# Mutating a nanobody against a bacterial T9SS C-terminal domain

The target was a bacterial T9SS C-terminal target domain-containing protein, possibly just one domain of it: MLSVKPISENIPNEFQLYQNYPNPFNPSTEIKFSIPNDVHVNIRIYNLTGEEVLTLLDEDKTTGYYSIIFEGSNFASGVYFYKLEAGSFSDVKKMVLIK

The binder began as this nanobody: QVQLQESGGGLVQAGGSLRLSCAASGNFSSLYLTGWYRQAPGKERELVASITIFGSTNYADSVKGRFTISRDNAKNTVYLQMNSLKPEDTAVYYCAAEEYRGGVRPFGYVMNADYWGQGTQVTVSS

Structure prediction before any mutation:
């Protein structure tokens, strides 16, 4: 019952971490990424001092375009970073929580 | 439970405009993704436009630049503004919605809709 067909026939050709939307955000935002082949995916959230404050995602994913919501209600306003690790691919983006 | 009620369909000349409305009854705030699908006779139902609770939108290539989806939380309503209508836009238009389930989800896919409206006919004459 949870099978979803693509809106388009485009299958991702590359790993990609997208800029979150909205940004700045209050208190929630959507983080999107793409996976061109089956891989274990990890998304971690860091504060401005580089401390990990949350593991948002840590699971195997098949090829596709994905999104996940970061709920910032329990976090202080400020700058945060989210890092995607997927196989040998790694990327980091900045997001701004303004309550 | 959520019920979806479409309105705003009808007959319009090519080049004209219509605005479809999809009013939700029940727990509107539980809907992550709301959208419009259409089905012409003999064709598969296809996504026209969708909008997330954050206002992020997605459109079929055939309607980009002509259609605009929007969301009014105060009225529990999603709209599809349809401009520069063509005979090819003739179809039954269905409102559909997917509840938020948490966790990671695909984007850009046809939603796994939890709710469907009954449909409203749009007919564009040449």

The site lay mostly on the target's strands, which offered aromatic side chains (Y18, F33, Y65, Y66), aliphatic ones (L57, I68, I69) and charged ones (E30, K32, E59, K61, E71). Loops added L2 through K5, I7, Y21 and P22.

Every structure and outcome here was computed, and none was measured. Numbering runs sequentially along each chain, without an antibody scheme, and all mutations were in the nanobody. Each variant was compared with the working design, the best so far. At first that was the starting nanobody, which could not be placed reliably on the target.

## N58Y + R101P

The first variant, N58Y + R101P, scored level with the start. It put an aromatic ring in CDR2 and traded a CDR3 charge for rigid proline. The placement remained uncertain, so there were no contacts to interpret.

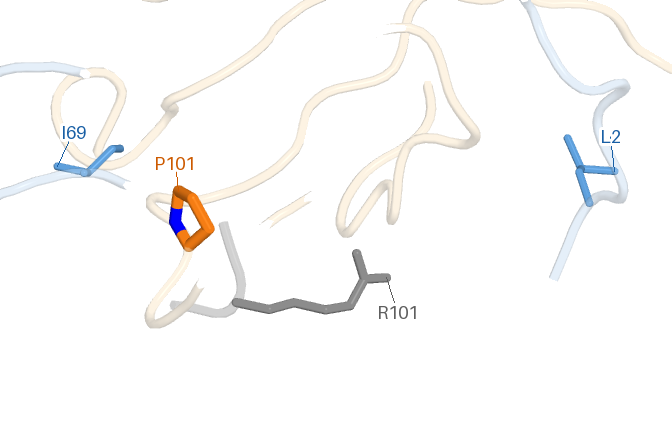
R101P is shown near target L2 and I69, with the old side chain gray, the new one orange and target residues blue. Each close-up shows one of several predicted models, with close polar atoms joined by dashes; a bond that most other predictions lack is treated as absent in the text.

## T52D + G103S

T52D + G103S was predicted to bind more weakly. CDR2 gained a negative charge and CDR3 lost a flexible glycine. Either might have been costly, but no dependable model showed which.

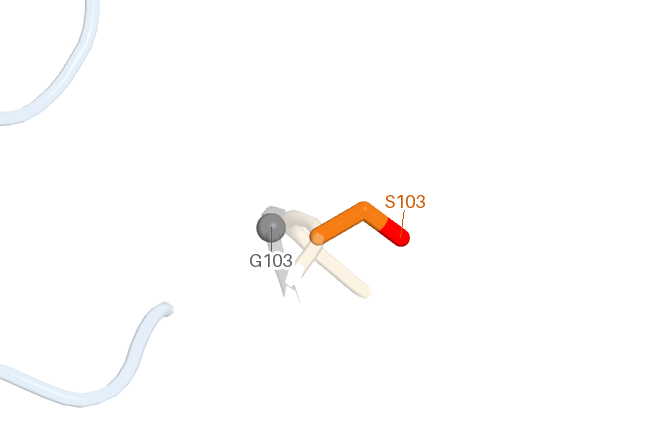
G103S is shown, with no target residue near enough to draw.

## G108T

With G108T, the score held steady. A branched side chain should restrict this part of CDR3 more than glycine does, but it did not settle the nanobody onto the target.

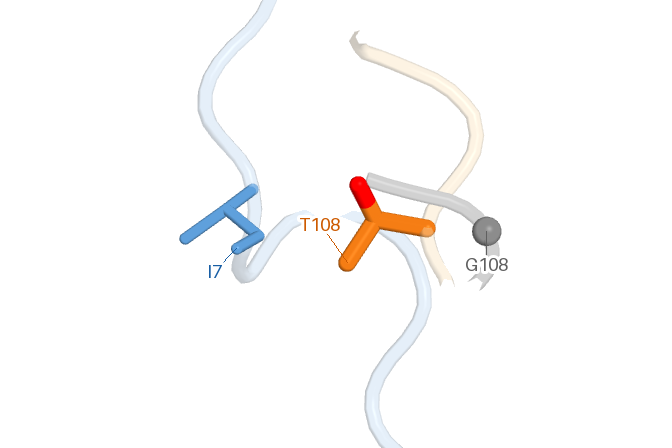
G108T is shown beside target I7.

## N58Q + R105H

N58Q + R105H scored below the working design. It lengthened an amide in CDR2 and replaced a long, positive CDR3 side chain with a shorter, mostly neutral ring. The binding geometry stayed unresolved, leaving the drop unexplained.

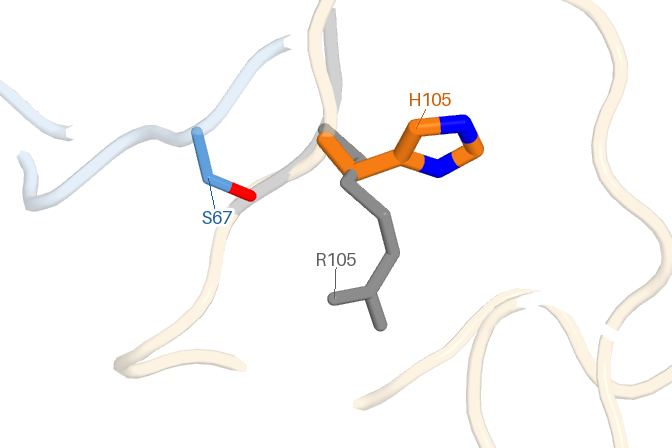
R105H is shown beside target S67.

## F107W

F107W left the score essentially unchanged, although a credible arrangement now emerged. In CDR3, W107 lay against target Y18, K32, Y65, Y66 and S67. Its backbone hydrogen-bonded with that of Y65, and it made another hydrogen bond to the backbone of Y66. This tyrosine-rich patch looked suited to a ring, but with no gain the mutation was not kept.

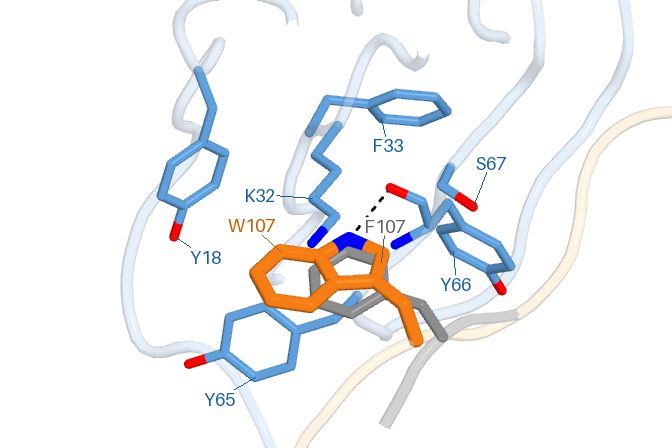
F107W is shown among target Y18, K32, F33, Y65, Y66 and S67.

## F54I

Weaker binding was predicted for F54I, in CDR2. Neither version had trustworthy contacts. Isoleucine is also hydrophobic, so the loss hinted that the size or flat face of phenylalanine mattered.

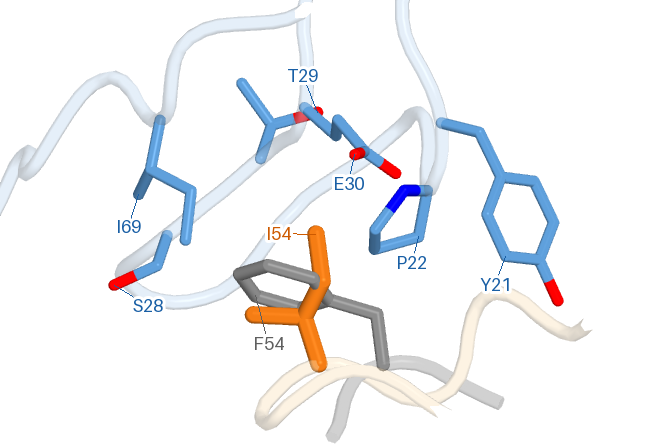
F54I is shown with target Y21, P22, S28, T29, E30 and I69.

## G108S

G108S made no appreciable difference to the score. Like threonine before it, a small polar side chain at this CDR3 position left the nanobody's placement in doubt.

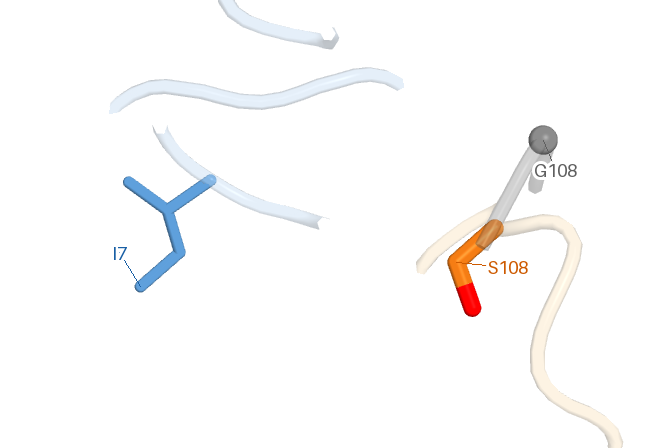
G108S is shown next to target I7.

## F107S

F107S scored about even with the start, despite removing a CDR3 ring. With neither complex well defined, this said little about what a properly seated ring might contribute.

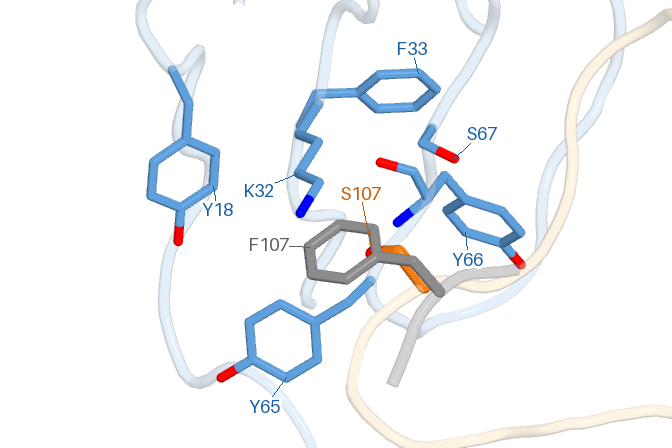
F107S is shown with target Y18, K32, F33, Y65, Y66 and S67.

## S56E

S56E was predicted to bind more tightly, and the complex took on a definite arrangement. In CDR2, E56 rested against target Y21 and formed a salt bridge with target K32. Glutamate has the reach and charge that serine lacks, and that pairing apparently outweighed the nearby negative charge of target E30. This variant became the working design.

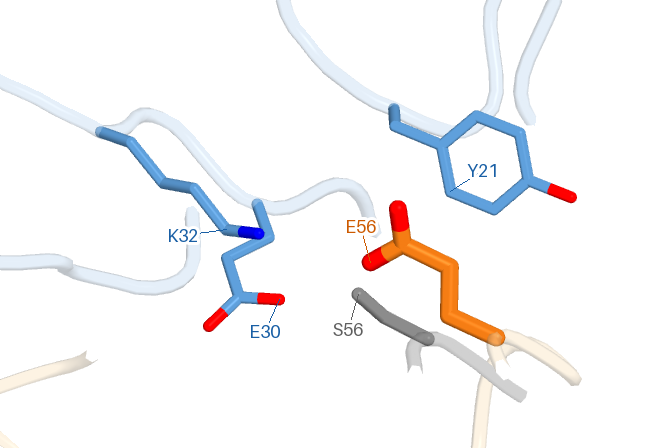
S56E is shown with target Y21, E30 and K32.

## Y32A + F107N

Y32A + F107N scored far below the new working design. The nanobody's Y32, in CDR1, had touched and hydrogen-bonded to target E30. Its F107 had nestled among target Y18, K32, Y65, Y66 and S67, pairing backbones with Y65. With both rings gone, the model no longer placed the nanobody reliably. Lost aromatic surface was a likely cause, though the two mutations could not be separated.

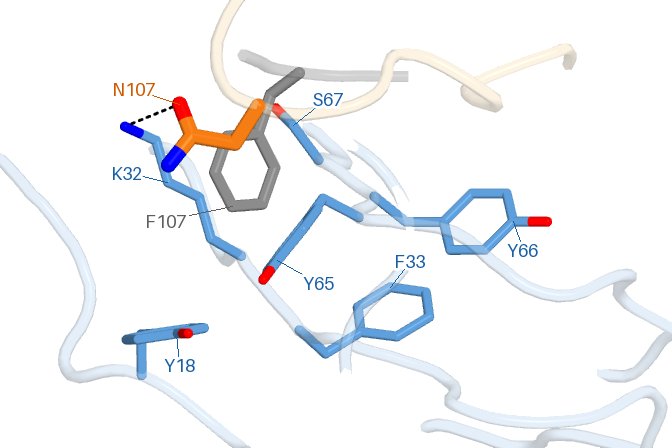
F107N is shown among target Y18, K32, F33, Y65, Y66 and S67.

## V104T + N112D

The CDR3 pair V104T + N112D brought no clear change in score. V104 had sat against target F33, L57, K61 and Y66. Threonine, similar in shape but carrying a hydroxyl, kept F33, L57 and Y66, reached I68 and hydrogen-bonded to K61. Position 112 had no lasting contact with the target as either residue. The pair was not carried forward.

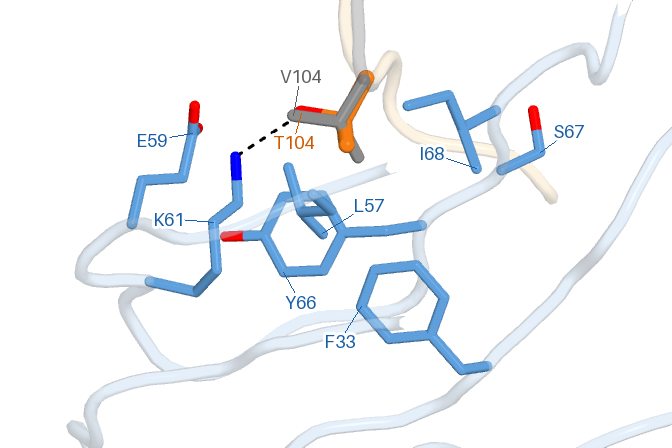
V104T is shown with target F33, L57, K61, Y66 and I68.

## Y100K + V104T

Y100K + V104T scored above the working design and replaced it. T104 again added target I68 and the hydrogen bond to K61. Also in CDR3, K100 lay against target I69, as tyrosine had, and the backbone of the nanobody's G108 gained a hydrogen bond with that of target S8.

V104T had now tied with one partner and won with another. That suggested a role for K100, or a cost from N112D, but neither was tested alone.

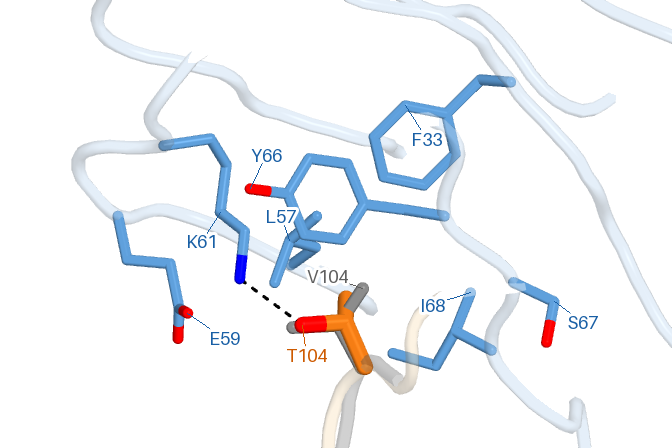
V104T is shown amid target F33, L57, E59, K61, Y66, S67 and I68.

## T104I + V110K

For T104I + V110K, the prediction was weaker binding. I104 touched target F33, L57, K61 and Y66, but lost I68 and could not hydrogen-bond through its side chain. Further along CDR3, V110 had leaned on target K5 and I7, whereas K110 held no consistent contact, perhaps repelled by K5. The nanobody's G108 also lost its bond to target S8. Either mutation could have caused the decline.

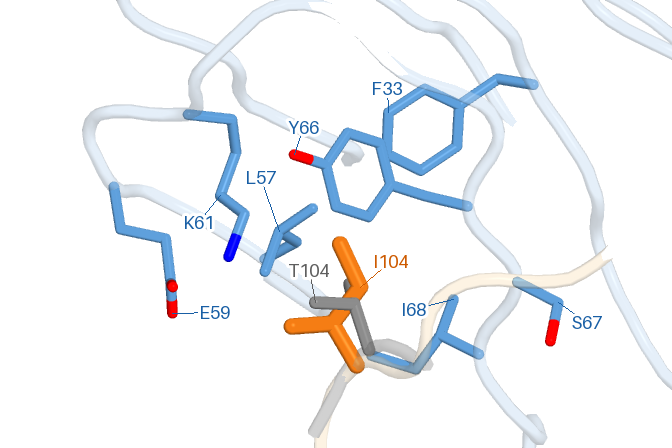
T104I is shown with target F33, L57, K61, Y66 and I68.

## F107W in the newer background

Tried again, F107W tied with the working design. Both rings met target Y18, K32, Y65, Y66 and S67, and both residues paired backbones with Y65. The larger ring found no new partner, and phenylalanine stayed.

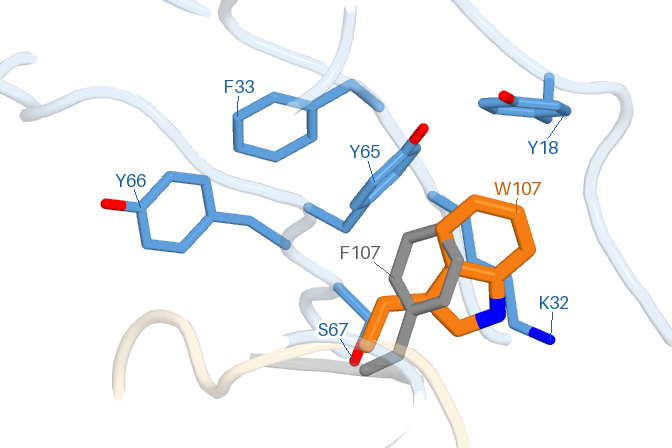
F107W is shown against target Y18, K32, F33, Y65, Y66 and S67.

## T57S

The score hardly moved with T57S, which was not adopted. Neither side chain at this CDR2 position stayed in touch with the target. The bond between the nanobody's G108 and target S8 disappeared without an evident penalty, suggesting it was dispensable.

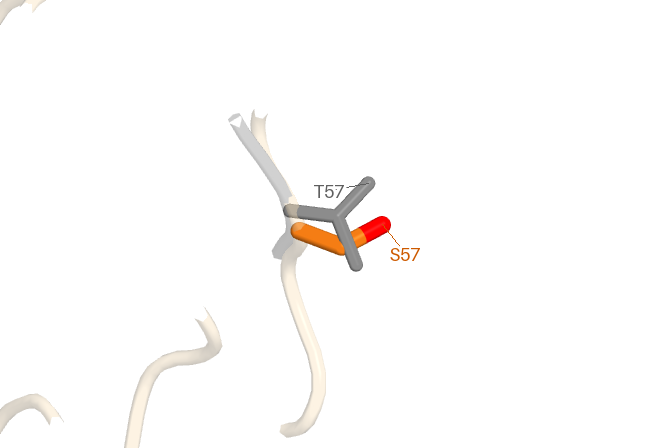
T57S is shown, with no target residue within drawing range.

## F107W + G108T

Together, F107W + G108T were predicted to bind more tightly, and both entered the working design. W107 kept target Y18, K32, Y65 and Y66 and the backbone bond with Y65, while giving up S67. T108 only grazed target I7, and the bond to S8 was gone. Elsewhere in CDR3, T104 now pressed against target K61, and Y109 hydrogen-bonded to target K32.

F107W alone had been neutral in this background, so threonine seemed necessary for the gain, perhaps by reshaping the loop. G108T alone had been neutral too, but only in the poorly placed starting design.

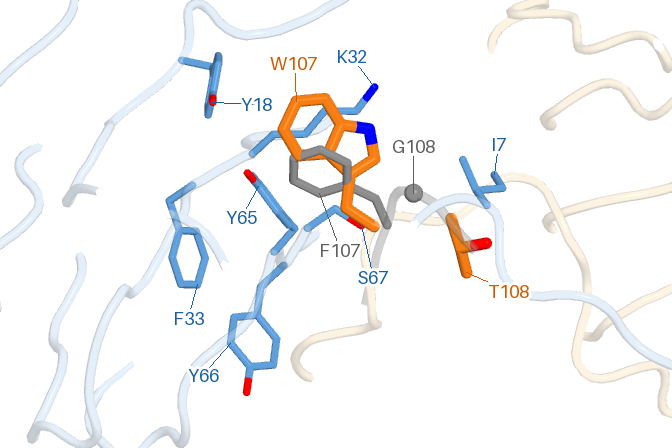
F107W + G108T is shown with target I7, Y18, K32, F33, Y65, Y66 and S67.

## T104L

T104L was predicted to bind much more weakly. Leucine retained target F33, L57, K61 and I68 and added Y66, but forfeited the hydrogen bond to K61. The nanobody's Y109 also lost its bond to target K32, and its V110 left target K5. The bulkier side chain probably displaced the loop, so extra hydrophobic contact came at the expense of its neighbours.

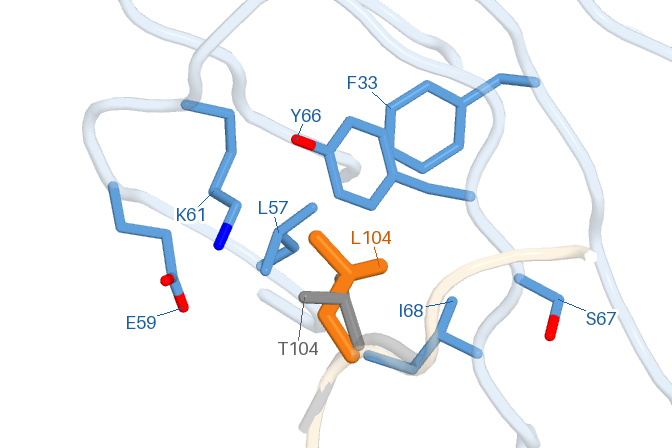
T104L is shown among target F33, L57, K61, Y66 and I68.

## The resulting design

The best design carried S56E + Y100K + V104T + F107W + G108T: QVQLQESGGGLVQAGGSLRLSCAASGNFSSLYLTGWYRQAPGKERELVASITIFGETNYADSVKGRFTISRDNAKNTVYLQMNSLKPEDTAVYYCAAEEKRGGTRPWTYVMNADYWGQGTQVTVSS

It scored far above the start, although its modelled interface was only moderately confident.

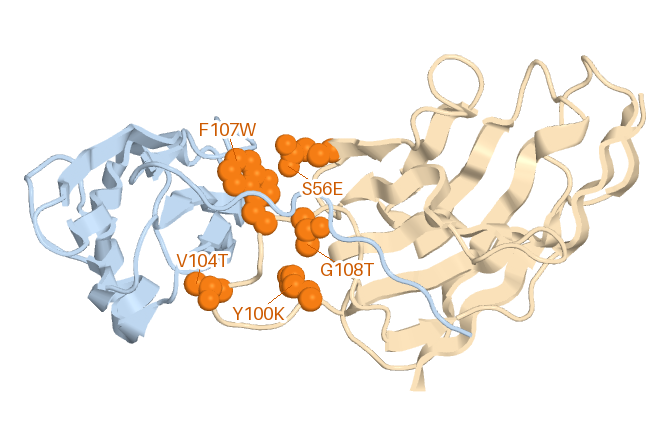
The final complex is shown with the target pale blue, the nanobody pale orange and the mutated side chains as orange spheres.

## What this target wanted

The predictions favored a negative side chain at nanobody position 56, long enough to reach target K32. This was the only single mutation to raise the score. They also favored aromatic residues: F54 spread over the target surface around Y21, P22 and I69, Y32 met target E30, and tryptophan at 107, with T108 beside it, covered the patch around target Y18, Y65 and Y66.

Position 104 suited a compact side chain, with threonine fitting against target F33, L57 and I68 while hydrogen-bonding to K61. The nanobody's K100 touched target I69 and, in the final model, formed a salt bridge with E71. Supporting contacts joined nanobody R105 to the backbone of target S67, Y109 to K32 and V110 to K5, while framework residues E44 and W116 met target S3 and L2, respectively.

The predictions argued against leucine at 104, isoleucine at 54, and removing the rings at 32 and 107 together. T104I + V110K, T52D + G103S and N58Q + R105H were also disfavored, though only as pairs.